# Side-chain swaps in an antibody Fv against a streptococcal membrane protein

The target was a conjugative transposon membrane protein from Streptococcus, possibly a single domain of it. The site comprised two helical stretches, one near each end of the sequence, and the adjoining terminal loops. All structures and outcomes here were computed, and none was measured.

Target sequence: MQLFQQIVTYLGAAGTMIGLFGVWMGWQDFSAGKINENAMQQSKGQTAMIYGGLTAAVSAGIATAIVTQMNALGL

Starting Fv: VH: QVQLKQSGPGLVQPSQSLSITCTVSGFSLTDYLMHWVRQSPGKGLEWLGVIWATGKTAYNTPFTSRLSINKDNSKSQVFFKMNSLQSNDTAIYYCARTLSPSELALGYWGQGTLVTVSA VL: DILLTQSPVILSVSPGERVSFSCRASQSVVQLLHWYQQRTNGSPRLLIKYASTLVDGIPSRFSGSGSGTDFTLSINSVESEDIADYYCQQQYAPPYTFGAGTKLELK

This is the structural model for those sequences.
Amino acid sequence: MQLFQQIVTYLGAAGTMIGLFGVWMGWQDFSAGKINENAMQQSKGQTAMIYGGLTAAVSAGIATAIVTQMNALGL
Amino acid sequence: QVQLKQSGPGLVQPSQSLSITCTVSGFSLTDYLMHWVRQSPGKGLEWLGVIWATGKTAYNTPFTSRLSINKDNSKSQVFFKMNSLQSNDTAIYYCARTLSPSELALGYWGQGTLVTVSA
Amino acid sequence: DILLTQSPVILSVSPGERVSFSCRASQSVVQLLHWYQQRTNGSPRLLIKYASTLVDGIPSRFSGSGSGTDFTLSINSVESEDIADYYCQQQYAPPYTFGAGTKLELK
């Protein structure tokens, strides 16, 4: 059972990193859009940052929730 | 309202057994986890074990050979028994309940039972 | 076993100051880290569950943050009733260990 908890923790960390990479790439688009006065590129960057951030937060929260339920049930 | 009341002897001689009863009210032991934690000057707060609503137990590794946690759901009582006490087992022993059936945090604590192991 | 290291051992502050308590885990506990207060001669009292969620009935001057290995409990403006020992506990994996505690005292 500790192996399953470790797997869940690693998957949560991977999802968090994927989300944060999305935030980084979105910032690049936003910054370039500002420099080039390109509103569509700015919007694309903002959307990427928002969903990248949500992906990171949800990934971390899901890992905690799964481990909590396993421990509450005695698995 | 939720109450956890502890009883049991406070003075124990070396090598004897400790028995503490945690009598609960305001909830059913069929729904909640119950933990045991002790507090000593040497080691601070130390988790001892847990009994799940199903009656399954888990114990902290140093105590697996001498600790037994049981319960009687109809009497609303959880029983803590520890054998072969030594002077370093002198501590305040607590029973504790989780906040809810699906949560792990220990929201309700007994008043504590001071156990002194005399020579 | 997951070791929780609390620092500092003692915090001395004046009323109204902001204080922070540190708890560091030897491995990731995700957000399964709880904070307890214990006043002299009292039983532990749960303050913060799951790293950052304030427990009902606890004053809003208490807050928690962190995830993984580094966690912080903060009191925005210390009051005299906050003089106590503060403990973190992980419930990621048995044994569900506690930190050694941080004592909060007034100057």

Binder residues carry the prefix H: or L: for the heavy or light chain, and target residues have no prefix. Numbering is sequential along each chain and follows no antibody scheme. Each variant was built on the best design at that point, called the baseline, and compared with it.

## The helical face and the two termini

L:V30L, in CDR-L1, was computed to be positive for binding. The starting Fv had no reliable placement on the target, whereas the leucine variant settled with its new side chain against T9, A63, T64 and V67. Leucine reaches one carbon farther than valine, which probably let it bridge the small, partly nonpolar side chains of both helices. This variant became the baseline.

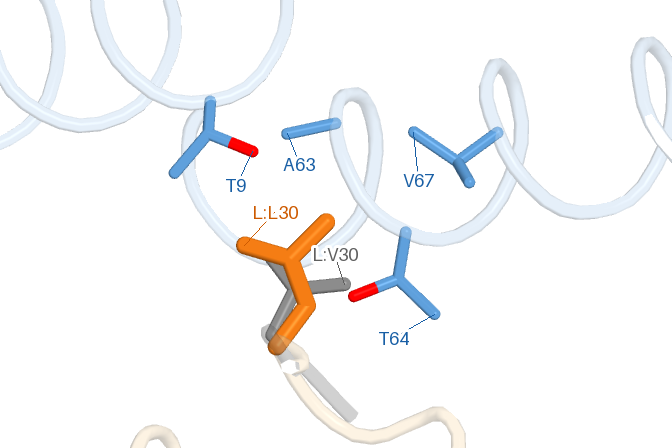
L:V30L is shown with T9, A63, T64 and V67, the old side chain in gray, the new one in orange and target residues in blue. These views use one predicted model apiece and draw its polar contacts as dashes; the text follows the consensus of the predictions, so the two can differ.

The H:W52L + L:Q27T variant was judged far worse in predicted binding. In CDR-H2, H:W52 had hydrogen-bonded to the backbone of N71 and A72 and lain against L73 and G74, while L:Q27 in CDR-L1 had hydrogen-bonded to Q2. Leucine has no side-chain donor and threonine is shorter than glutamine, so either swap could have cost the complex its defined pose. Neither was kept.

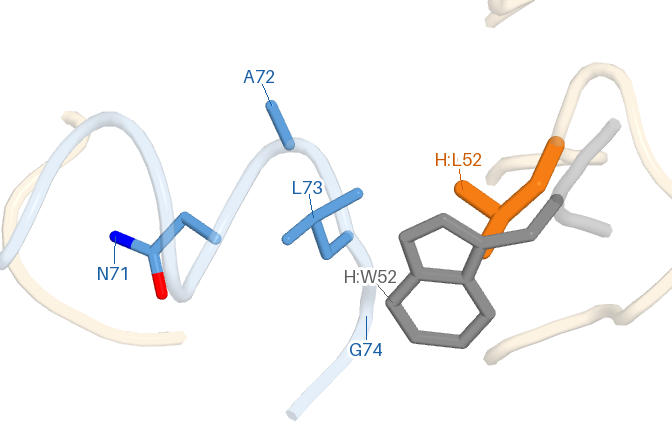
H:W52L is shown with N71, A72, L73 and G74.

L:A93M + L:P94R, in CDR-L3, was predicted to strengthen binding. Methionine touched Q2, as alanine had, and arginine grazed Q2 where proline had made no lasting contact. Longer, flexible side chains may suit the target's N-terminus, but these small contact changes did little to explain the gain. Both swaps entered the baseline.

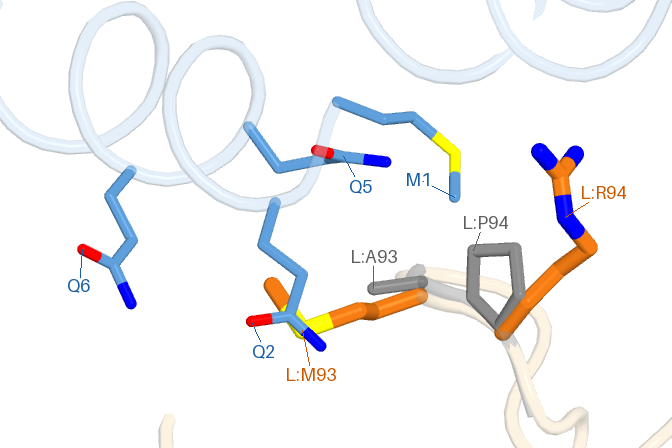
L:A93M + L:P94R is shown with M1, Q2, Q5 and Q6.

After H:K56Y, in CDR-H2, modelled binding was about unchanged. Lysine's hydrogen bond to the G74 backbone disappeared, and tyrosine found no stable partner. Elsewhere, L:L30 picked up contact with T64 and L:Y92 lost contact with V67. The bond to G74 appeared dispensable, perhaps because water competes well for a terminal loop. The baseline retained lysine.

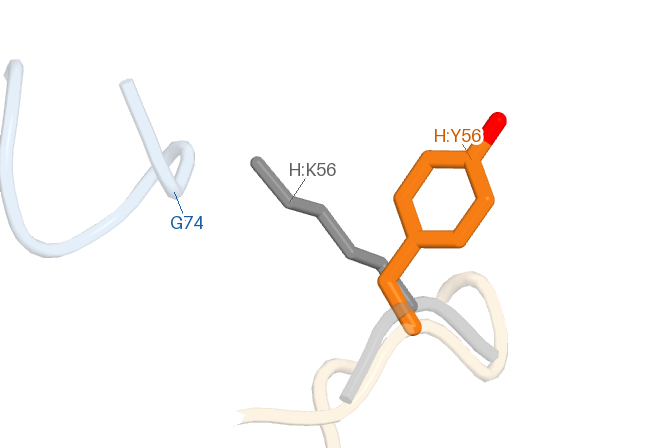
H:K56Y is shown with G74.

## The light-chain loops around T9 and V67

Introduced into CDR-L1, L:S28W compromised the predicted affinity. Serine had only brushed T9 and tryptophan rested firmly on it, but L:Y92 lost its packing against Q5. The bulky indole may have disturbed that tyrosine, which also contacted T9, while gaining too little surface in this setting to compensate. The baseline was left as it was.

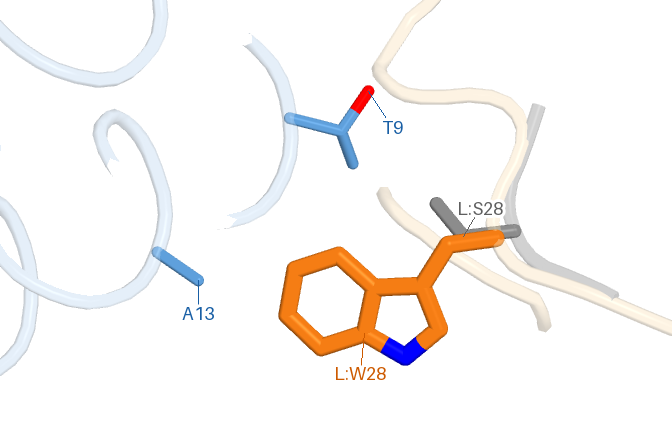
L:S28W is shown with T9 and A13.

L:Y50W + L:Y92R was computed to be strongly negative for binding, and no dependable pose remained. L:Y50 in CDR-L2 had leaned on T68. L:Y92 in CDR-L3 had packed against Q5 and V67 and hydrogen-bonded to T9 and the Q5 backbone, with its own backbone bonded to N71. A charge beside V67 or a larger ring at T68 could each have been disruptive. The pair was discarded.

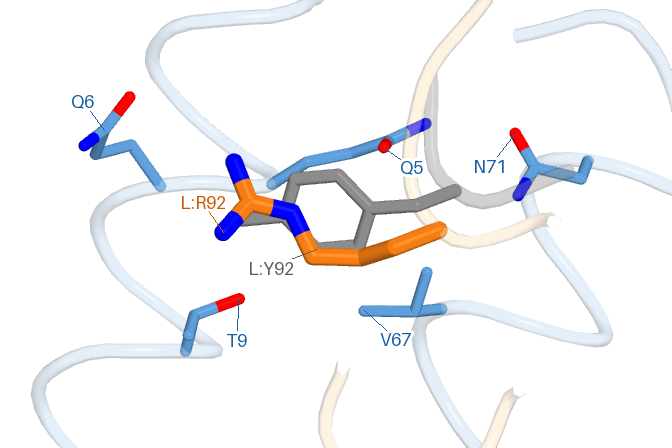
L:Y92R is shown with Q5, Q6, T9, V67 and N71.

The CDR-L1 variant L:S28K + L:L30V + L:L32F was judged worse in modelled binding. Lysine lost serine's faint contact with T9, and valine merely skimmed T9 where leucine had spanned T9, A63 and V67. Phenylalanine kept V67 and T68 but gave up T64. L:M93 gained Q6 and L:Y96 gained N71, while the L:Y50 contact with T68 and the H:S102 backbone bond to Q69 were lost. Shortening L:L30 plausibly contributed, since this undid the first swap. None of the three was retained.

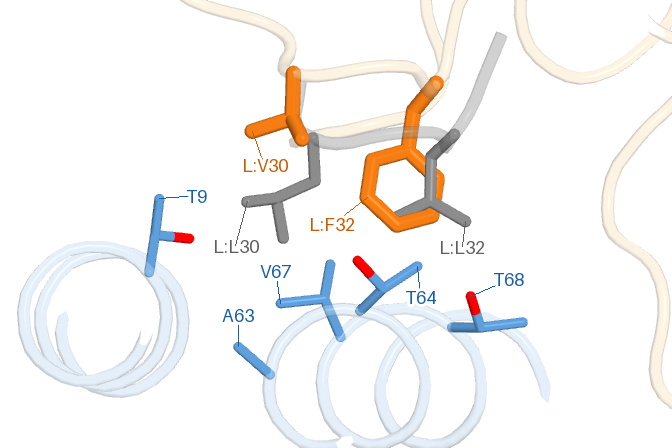
L:L32F + L:L30V is shown with T9, A63, T64, V67 and T68.

## Along the C-terminal helix and its loop

H:L33M + H:W52S + L:Q31N was predicted to weaken binding. Methionine in CDR-H1 sat more closely on A72, but serine kept none of tryptophan's contacts from N71 to G74, and the shorter asparagine in CDR-L1 scarcely reached T64. The H:K56 bond to G74, the H:S102 bond to Q69 and the L:L30 contact with A63 also vanished, although L:M93 gained Q6. Loss of the indole was a likely cause, though it was not isolated. The baseline stood.

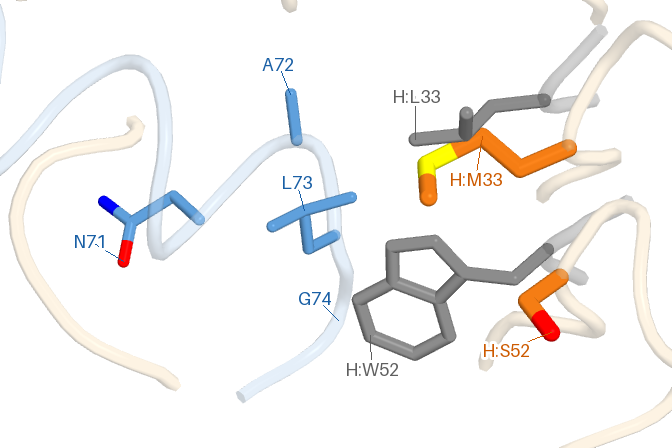
H:W52S + H:L33M is shown with N71, A72, L73 and G74.

Following L:Y50H, expected binding was essentially the same. The smaller histidine ring made only glancing contact with T68, on which tyrosine had rested. Close packing there therefore seemed to matter little in this baseline, which kept its tyrosine.

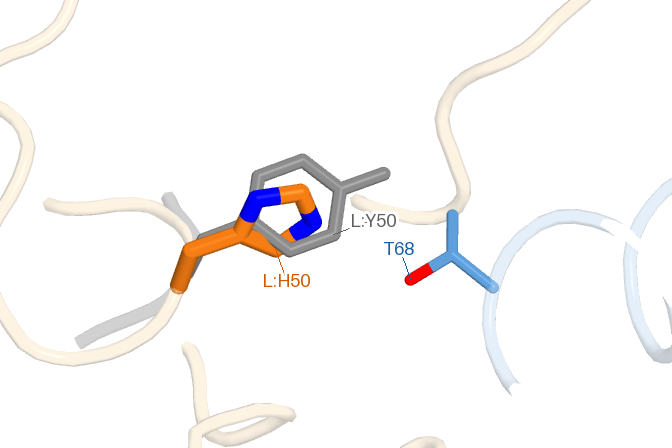
L:Y50H is shown with T68.

L:L30H severely compromised the computed affinity. Leucine had fitted among T9, A63 and V67, whereas the histidine variant could not be placed with confidence. A flat, polar imidazole was probably a poor match for a patch lined with methyl groups. Because it was made alone, this swap showed directly how sensitive the model was to the position. Leucine stayed.

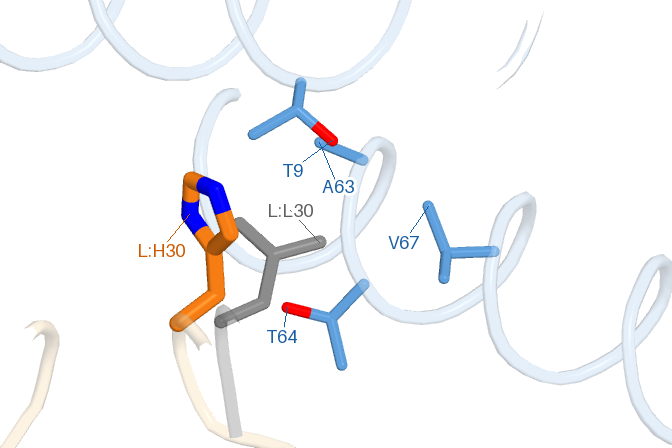
L:L30H is shown with T9, A63, T64 and V67.

## Across the two helices

L:Y92V was computed to favor binding. Valine gave up tyrosine's contacts with Q5 and T9, hydrogen bonds included, but packed against V67 and preserved the backbone bond to N71. Around it, L:L30 gained T64, L:Q31 gained A60 and L:M93 gained Q6, while H:W52 lost L73, L:L30 lost V67 and L:L32 lost T68. A compact nonpolar side chain may have let the light-chain loops seat more comfortably, outweighing the lost bonds. The swap was carried forward.

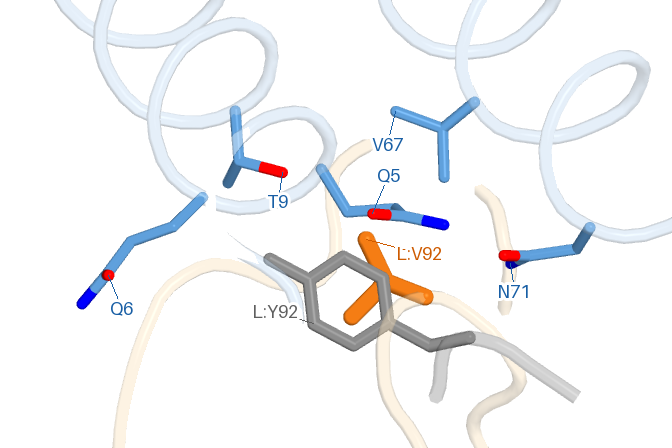
L:Y92V is shown with Q5, Q6, T9, V67 and N71.

The H:S102D + L:S28W + L:L32I variant was judged better in predicted binding. Aspartate in CDR-H3, like serine, lay only at the fringe of T68, Q69 and A72. Tryptophan now stretched across T9, A13, T16 and M17, and isoleucine touched T64 as well as V67. H:L33 gained A72, L:L30 regained V67 and L:Y50 formed a hydrogen bond to T68, although L:Q31 lost A60.

L:S28W alone had been unfavorable in the model while L:Y92 was present. Removing that tyrosine may have allowed the indole to lie along the helix, but the gain could not be assigned to any one swap. All three joined the baseline.

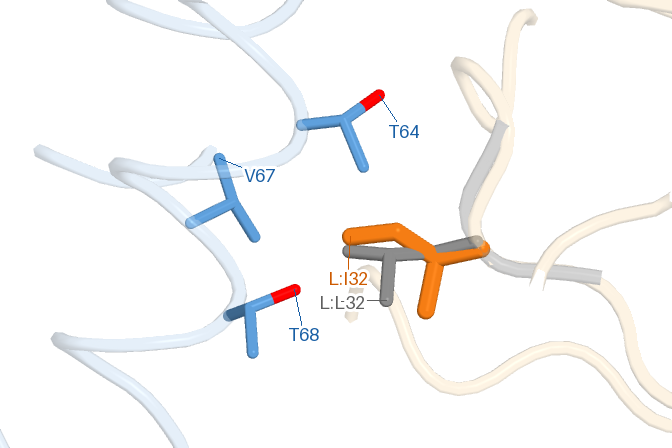
L:L32I is shown with T64, V67 and T68.

## The heavy-chain edge and the neighboring helical face

H:K56G + H:L104S was predicted to leave binding about unchanged. Glycine gave up the bond to G74, and serine in CDR-H3 kept only a trace of contact with T68 where leucine had covered T68, N71 and A72. A new L:L30 contact with G12 and an L:R94 hydrogen bond to the L75 backbone may have offset these losses. The pair was not adopted.

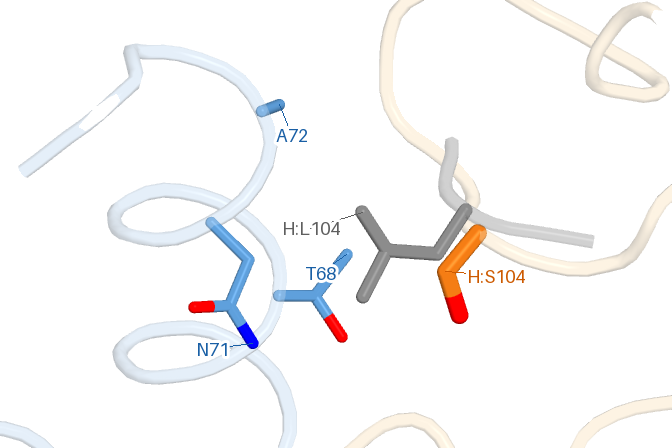
H:L104S is shown with T68, N71 and A72.

After H:W52Y + L:L30K + L:Y50S, modelled binding was greatly reduced and the pose became uncertain. The swaps removed the indole spanning N71 to G74, the leucine among T9, A63 and V67, and the tyrosine that covered T64 and T68 and bonded to the latter. A charge in the patch that had rejected histidine was a plausible cause, though the other swaps could have contributed. All three were dropped.

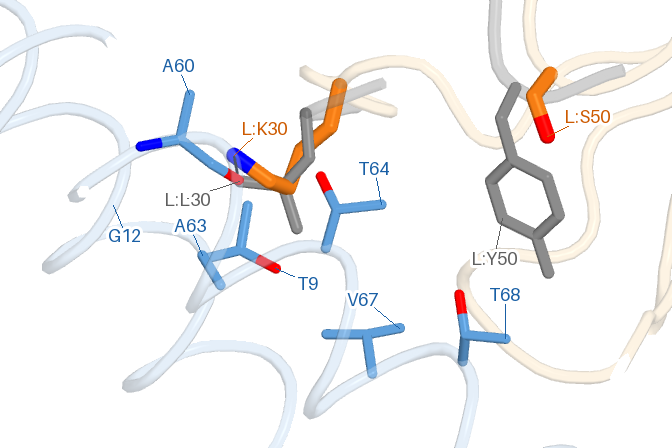
L:L30K + L:Y50S is shown with T9, G12, A60, A63, T64, V67 and T68.

H:L33G roughly conserved the predicted affinity. Glycine lost leucine's contact with A72, and the hydrogen bonds from H:W52 to A72 and from L:Q31 to T64 also lapsed. Meanwhile, H:K56 settled against G74 and L:V92 against T9, suggesting that small adjustments could absorb the loss. The baseline kept leucine.

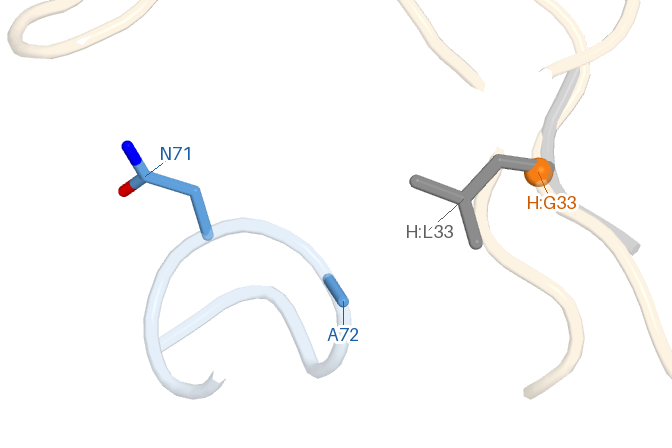
H:L33G is shown with N71 and A72.

## The assembled interface

The best design carried H:S102D + L:S28W + L:V30L + L:L32I + L:Y92V + L:A93M + L:P94R. Its predicted binding was far better than that of the starting Fv, and its interface was modelled with moderate confidence.

Final Fv: VH: QVQLKQSGPGLVQPSQSLSITCTVSGFSLTDYLMHWVRQSPGKGLEWLGVIWATGKTAYNTPFTSRLSINKDNSKSQVFFKMNSLQSNDTAIYYCARTLSPDELALGYWGQGTLVTVSA VL: DILLTQSPVILSVSPGERVSFSCRASQWVLQILHWYQQRTNGSPRLLIKYASTLVDGIPSRFSGSGSGTDFTLSINSVESEDIADYYCQQQVMRPYTFGAGTKLELK

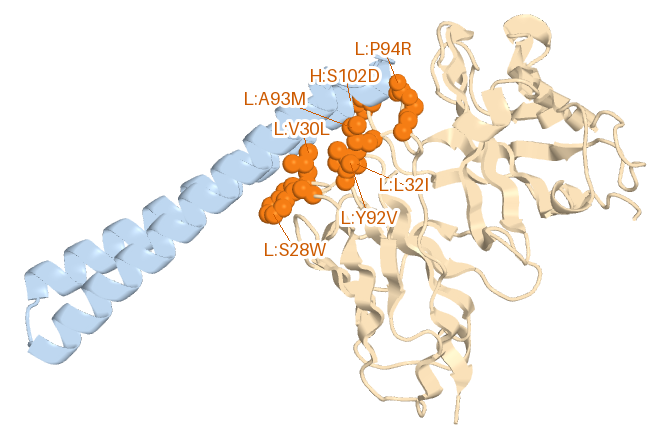
The final complex is shown with the target in pale blue, the binder in pale orange and side chains that differ from the start as orange spheres.

## What the target favored

The predictions favored nonpolar light-chain side chains across both helices. The clearest preferences were L:L30 against T9, A63 and V67, and the compact L:V92 against V67, with its backbone bonded to N71. L:I32 on T64 and V67 and L:W28 along T9 to M17 were favored only as part of a group. At the N-terminus, L:M93 and L:R94 were favored as a pair and ultimately covered Q2, Q5 and Q6.

At the other end, H:W52 supplied a broad ring and hydrogen bonding to the target backbone around N71 and A72. Every variant replacing it was predicted to bind less well, although each carried other swaps. H:L33, H:K56 and H:L104 tolerated replacement, as did L:Y50 when changed to histidine.

The predictions argued against a shorter, polar or charged residue in place of L:L30, against removing H:W52, and against adding L:W28 alone while L:Y92 remained. Overall, they favored well-fitted nonpolar packing on the helical face over preserving every side-chain hydrogen bond.